# Reshaping a minibinder against a Streptomyces STAS domain

Our target is a STAS domain-containing protein from Streptomyces.

Target sequence: MVEIRGTIDLSTVPEIQVHTDAATAPHRAEVIVDLRPVQFLDCSALGLLCRARRRAVERDGRLALVCVRPWHLRILEATGLKELFRPLATVEEALKRKH

Starting minibinder: MSLEELAKELREIALRKYPDEDGVRLELPSGKTFTFFKVDPELMIFSLEDENGNRYLLAIRKDGKVKGLNVNRPEEISDEEVIEILRELIEALR

Co-folded model of the target and the binder:
């Protein structure tokens, strides 16, 4: 599980990407990204999420996104990413996700 | 010159100029910051941060459909504002 706090922006993305790359490196990795502690979500954060999801899917894994703030959900919807990520309200839901 | 045609032009220039990059960050002569990234073959997301800190996102699909958003006050921006941003980004990449 990858938990991100504070701000995701150009200055913090390289450090965060090290962790998300590591979490998505294993075959069939099951990664949960929890955005609930994140205050601001911008283009660099969206790019980080898309990279992590692509890496997981390429290795027969998956990425689950926990995202509840109306502001963040609005950004995901407006960019067309809500259908891709299908954000969940809790980590517990992400752990129970059926396939 | 339609909104869809400008959006397709921006995608094409970005893909041609940066074919091997998943994401790109550029600082424009105006002091603005331009970024974009490739979500998948269908969707690219472009961003502009102006000198006052306003951050705009354009989600541009392969067919030229575009949605623009000001993420600071999360609200959709007008087609006129989208056109202005598209023209600026196209010029910056030429």
């Amino acid at each position: 599980m990858v938990e991100i706090r504070g701000t995701i922006d150009l200055s913090t993305v390289p450090e965060i990407q090290v962790h998300t790359d590591a979490a998505t490196a294993p075959h069939r990795a099951e990664v949960i990204v929890d955005l609930r502690p994140v205050q601001f979500l911008d283009c660099s954060a969206l790019g980080l999420l898309c990279r992590a999801r692509r890496r997981a899917v390429e290795r027969d894994g998956r990425l689950a996104l926990v995202c509840v703030r109306p502001w963040h959900l609005r950004i995901l919807e407006a960019t067309g990413l809500k259908e891709l990520f299908r954000p969940l309200a809790t980590v517990e839901e992400a752990l129970k996700r059926k396939h | 010159m339609s909104l869809e045609e400008l959006a397709k032009e921006l995608r094409e220039i970005a893909l041609r100029k940066y074919p091997d990059e998943d994401g790109v960050r550029l600082e424009l002569p105006s002091g603005k910051t331009f970024t974009f990234f490739k979500v998948d073959p269908e969707l690219m997301i472009f961003s502009l941060e102006d000198e006052n800190g306003n951050r705009y996102l354009l989600a541009i699909r392969k067919d030229g459909k575009v949605k623009g958003l000001n993420v600071n006050r999360p609200e959709e921006i007008s087609d006129e504002e989208v056109i202005e941003i598209l023209r600026e980004l196209i010029e910056a990449l030429r």

Every structure here is modelled, and every verdict on binding is a prediction from those models, not a measurement.

## 1. Binder positions 25 and 74

We begin with R25->K/P74->V, and predicted affinity decreases. Originally, the binder's R25 rests against target L10, and its loop residue P74 against target W71 and R74. The variant cannot be placed reliably, so we have no new contacts to compare and keep the starting sequence as the working design.

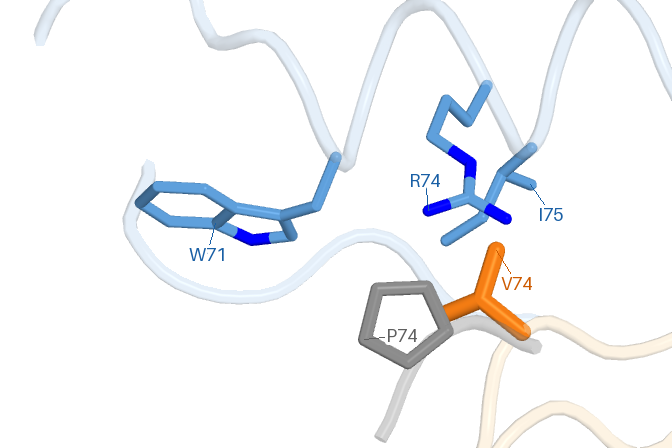
P74->V near target W71, R74 and I75, with the old side chain gray, the new one orange and target residues blue. These views use one predicted model apiece and draw its polar contacts as dashes; the text counts only contacts that most of the models share.

## 2. Binder positions 37 and 61

F37->Y/R61->H is disfavored by the calculation. F37, on the second strand, covers target C43, L46, G47 and C50, while R61 only grazes target G80. A hydroxyl might suit that largely nonpolar patch poorly, but with two substitutions and an uncertain pose, that is a guess.

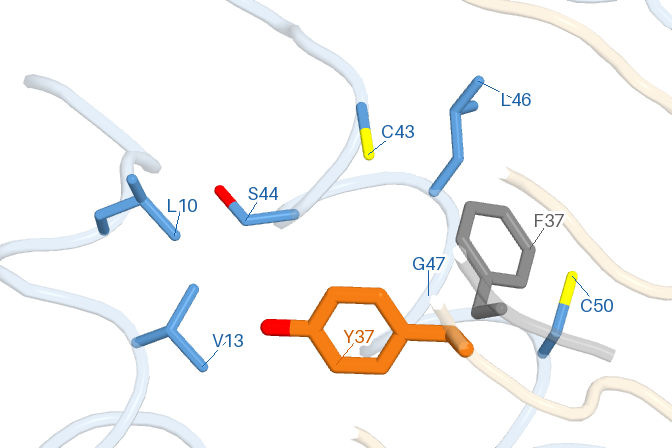
F37->Y beside target C43, L46, G47 and C50.

## 3. Binder positions 38 and 39

With K38->Q/V39->L, we get a large predicted loss. K38 hardly reaches target R54, whereas V39 sits against target C50 and L81. Leucine may crowd that spot, though no dependable complex emerges and either substitution could be responsible.

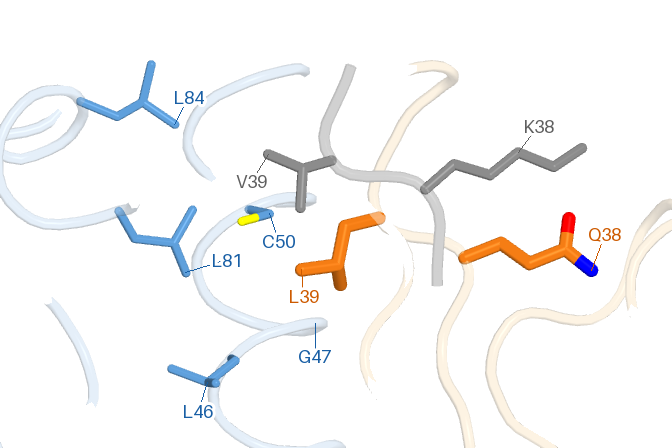
V39->L and K38->Q, with target L46, G47, C50, L81 and L84.

## 4. Binder position 57

L57->E, on its own, ranks far worse. This fourth-strand leucine lies against target C43. We have no trustworthy pose for the glutamate, but burying a charge here, near the target's acidic D42, would plausibly be costly.

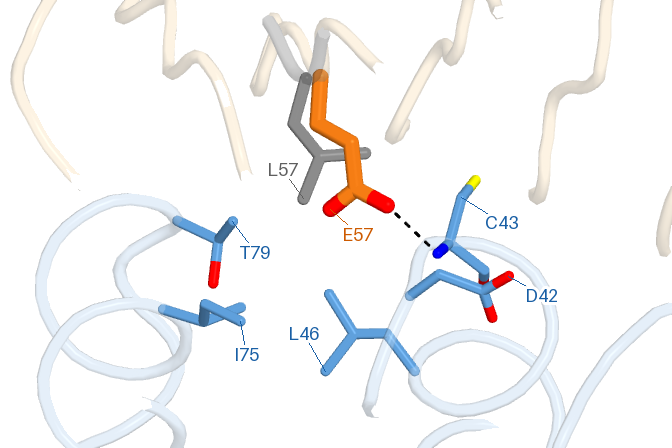
L57->E among target D42, C43, L46, I75 and T79.

## 5. Binder positions 23 and 41

For G23->F/P41->E, predicted affinity increases, and this becomes the working design. Neither loop position had a consistent target contact. E41 still has none, but F23 now lays its ring against target C43, S44 and G47. That added packing is the likelier explanation, although the substitutions are never separated.

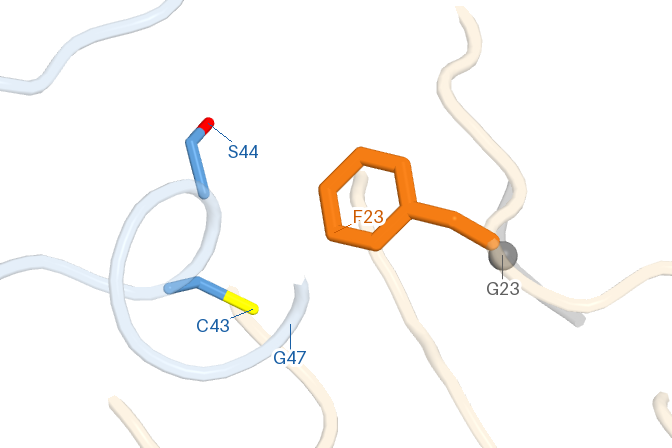
G23->F beside target C43, S44 and G47.

## 6. Binder positions 33 and 69

T33->V/L69->R is predicted to be very harmful. Position 33 stays off the interface. L69, on the fifth strand, touches target I75 and A78; arginine keeps only A78 and brings positive charge close to target R74, probably a poor trade. Binder L57 gains target T79, while binder P74 loses target W71.

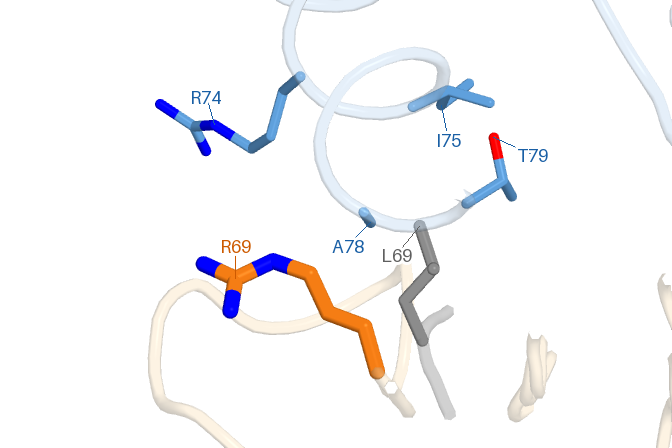
L69->R near target R74, I75, A78 and T79.

## 7. Binder position 57

L57->M is predicted to be harmless, with no gain either, so leucine stays. Methionine keeps target C43 and adds D42 and L46, while binder V71 loses target I75. Set beside the glutamate result, this suggests that nonpolar character matters more here than exact shape.

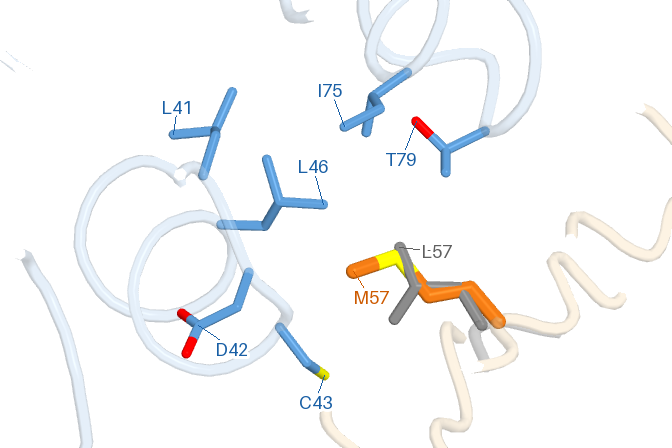
L57->M with target D42, C43, L46, I75 and T79.

## 8. Binder position 43

L43->N is strongly disfavored by the calculation. The third-strand leucine only brushes target T79 and L81; asparagine holds no lasting contact, and binder R55 picks up target F40. Such small changes hardly explain the result. Perhaps leucine shelters a nonpolar edge or supports the binder's own sheet.

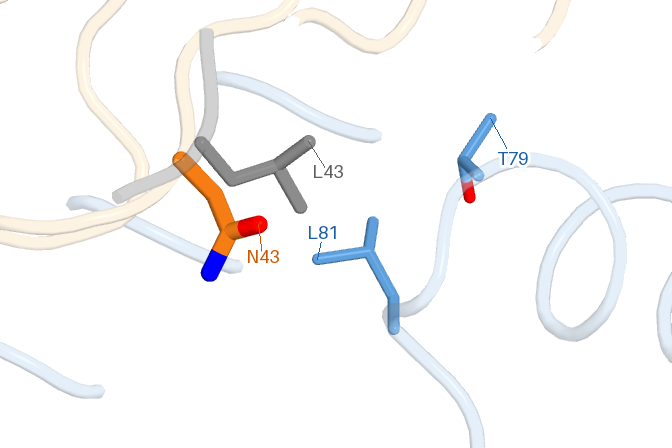
L43->N near target T79 and L81.

## 9. Binder positions 43 and 57

Predicted affinity decreases sharply with L43->Q/L57->E. Polar side chains replace the leucines near target T79, L81 and C43, and the pose becomes unreliable. Since L57->E already fared badly alone, we learn little about glutamine at 43.

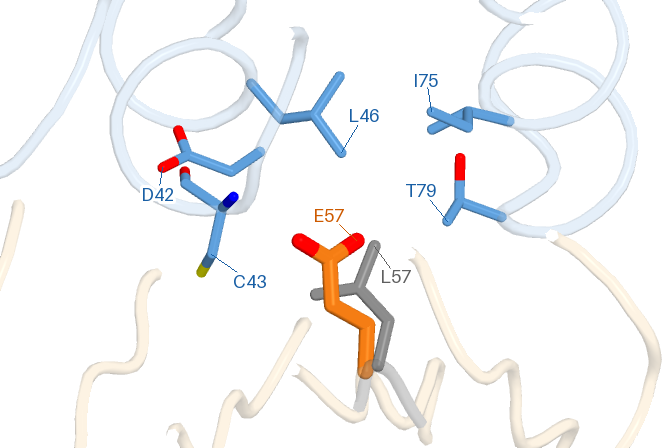
L57->E, shown with target D42, C43, L46, I75 and T79.

## 10. Binder positions 22 and 71

D22->E/V71->A brings a predicted gain, and we carry both forward. E22 keeps the aspartate's salt bridges to target R51 and R54, possibly with a more comfortable reach. Binder position 71 exchanges contact with target I75 for a backbone hydrogen bond to target W71, and binder P74 now meets I75. Either substitution could account for the gain.

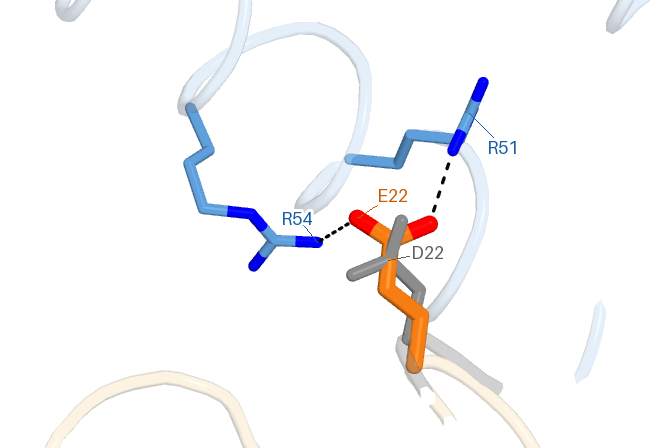
D22->E facing target R51 and R54.

## 11. Binder positions 67 and 73

K67->F/R73->L ranks much worse. F67 turns a glancing contact with target A78 into a fuller one, while L73 loses the arginine's faint touch on target W71. These contacts offer no clear explanation; replacing two charges with greasy side chains may simply be unsuitable at the rim.

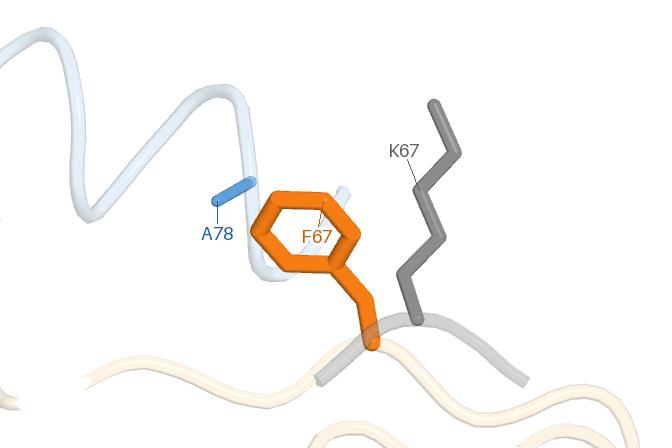
K67->F beside target A78.

## 12. Binder positions 47 and 74

S47->M/P74->D gives a large predicted loss. M47 touches target C43, as serine did, but binder F23 loses target G47. D74 forms a salt bridge with target R74 while giving up proline's contacts with target W71 and I75. Notice that a new charge pair does not guarantee a better ranking.

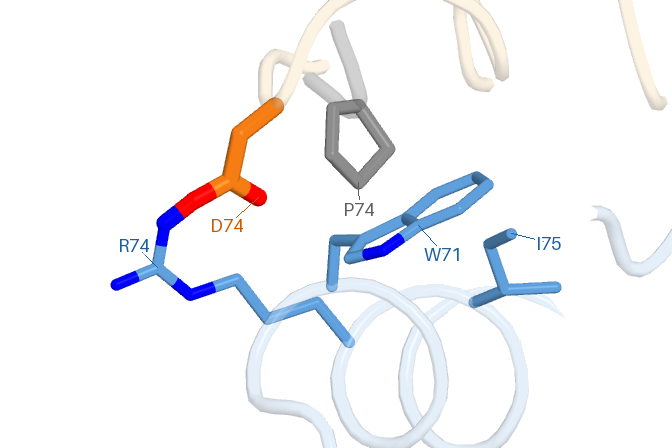
P74->D near target W71, R74 and I75.

## 13. Binder positions 43 and 74

The calculation strongly disfavors L43->N/P74->A. N43 again loses the light contacts with target T79 and L81, and A74 keeps target W71 and R74 but misses I75. L43->N was already very costly alone, so we cannot judge the alanine.

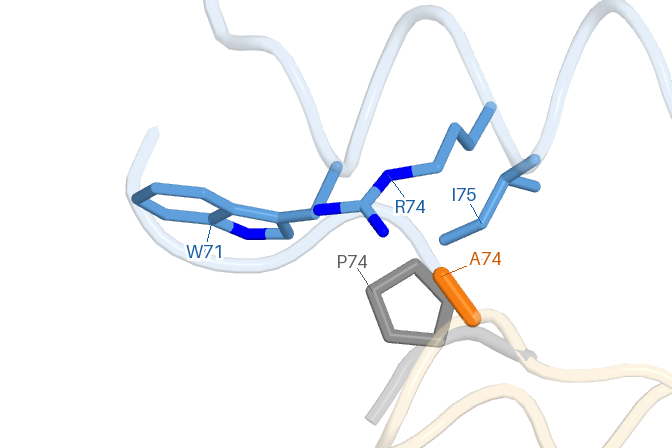
P74->A with target W71, R74 and I75.

## 14. Binder positions 47 and 55

S47->G/R55->E is favored by the calculation and joins the working design. Glycine leaves only a faint contact with target C43. E55 keeps the arginine's contact with target F40, adds D42 and hydrogen-bonds to the backbone of C43; binder A71 and N72 also reach F40. Extra room at 47 and the new bond may together outweigh placing E55 near the negatively charged D42.

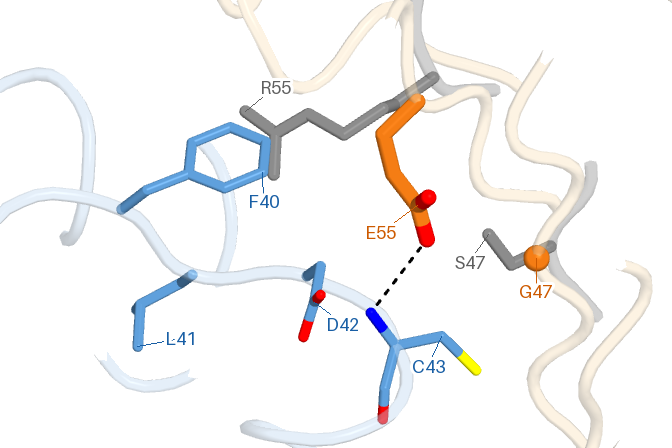
R55->E and S47->G with target F40, L41, D42 and C43.

## 15. Binder position 69

L69->I is predicted to be helpful, and we keep it. Isoleucine touches the same target residues, I75 and A78, and binder L57 gains target T79. That contact also appeared with arginine at 69, so it cannot be the whole story. Isoleucine, nonpolar and branched near its backbone, may suit this strand better.

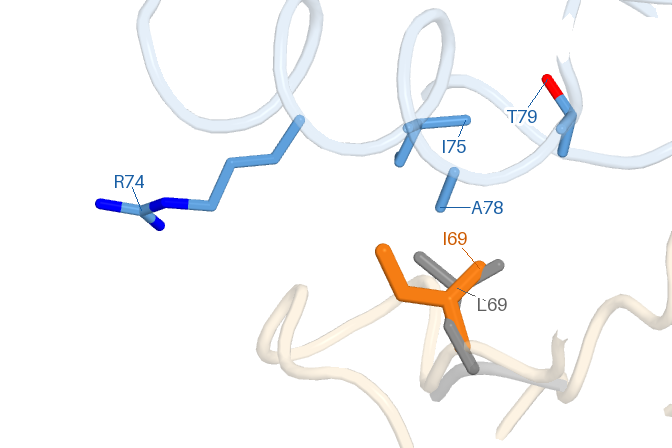
L69->I near target R74, I75, A78 and T79.

## 16. Binder position 47

With G47->N, predicted affinity decreases steeply. Asparagine makes fuller contact with target C43, but look at its binder neighbors: F23 loses C43, and E55 loses both its contact with target D42 and its hydrogen bond to C43. The added bulk seems to keep the target from settling in, so glycine stays.

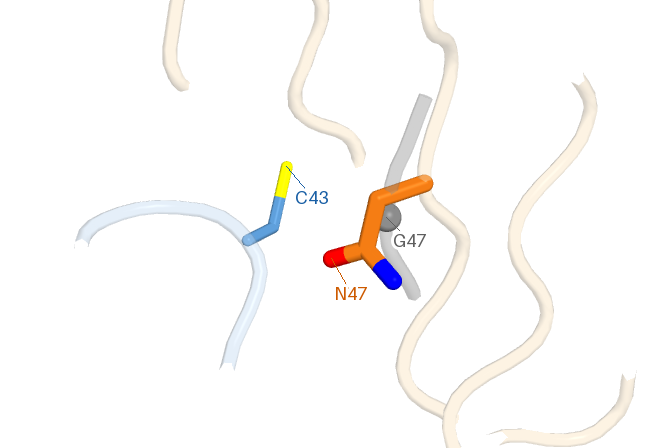
G47->N beside target C43.

## 17. Binder positions 47 and 55

G47->F/E55->R is a large predicted loss. F47 contacts target C43 and L46, but R55 keeps none of the glutamate's interactions. Binder L43, I45 and L57 also lose target G80, L81 and C43, respectively. Crowding at 47 would fit again, though the arginine may contribute.

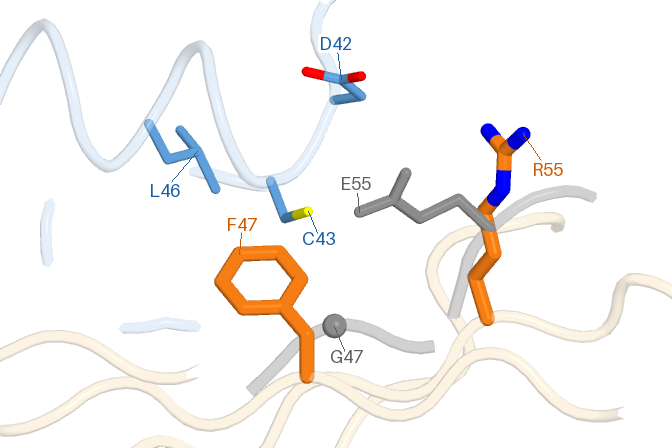
E55->R and G47->F with target D42, C43 and L46.

## What the predictions favor

The best is design 15, which carries D22->E/G23->F/P41->E/S47->G/R55->E/L69->I/V71->A. It ranks far better than the start in predicted binding, and its interface is modelled with confidence.

Final sequence: MSLEELAKELREIALRKYPDEEFVRLELPSGKTFTFFKVDEELMIFGLEDENGNEYLLAIRKDGKVKGINANRPEEISDEEVIEILRELIEALR

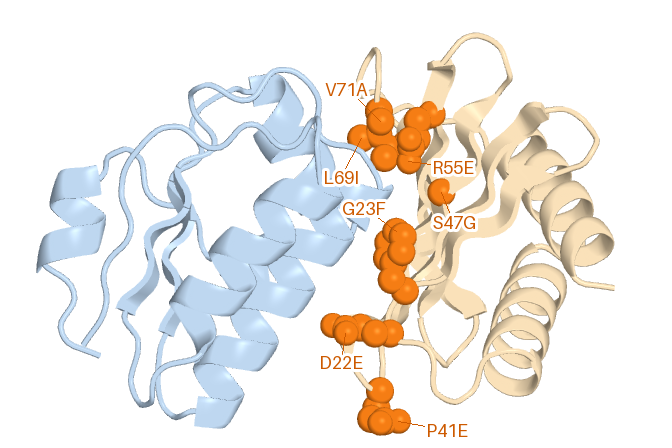
The final complex, with the target pale blue, the binder pale orange and side chains that differ from the start as orange spheres.

So what does this target want? The predictions favor a largely nonpolar sheet against its helices. Binder F23, T35, F37 and L57 gather around target C43, while V39, L43, I45 and A59 cover the patch formed by target C50, T79, G80 and L81. Leucine or methionine serves at 57, and isoleucine is preferred at 69, against target I75 and A78. Proline at 74 meets target W71 and I75, though its replacements are never tested alone.

Around that core, the favored design has an acid at 22 for target R51 and R54, and a glutamate at 55 that reaches the backbone of target C43, paired with glycine at 47.

The calculations argue against bulk at 47, asparagine at 43, glutamate at 57 and, less certainly, positive charge at 69. Above all, they suggest leaving target C43 room to settle among the binder's side chains.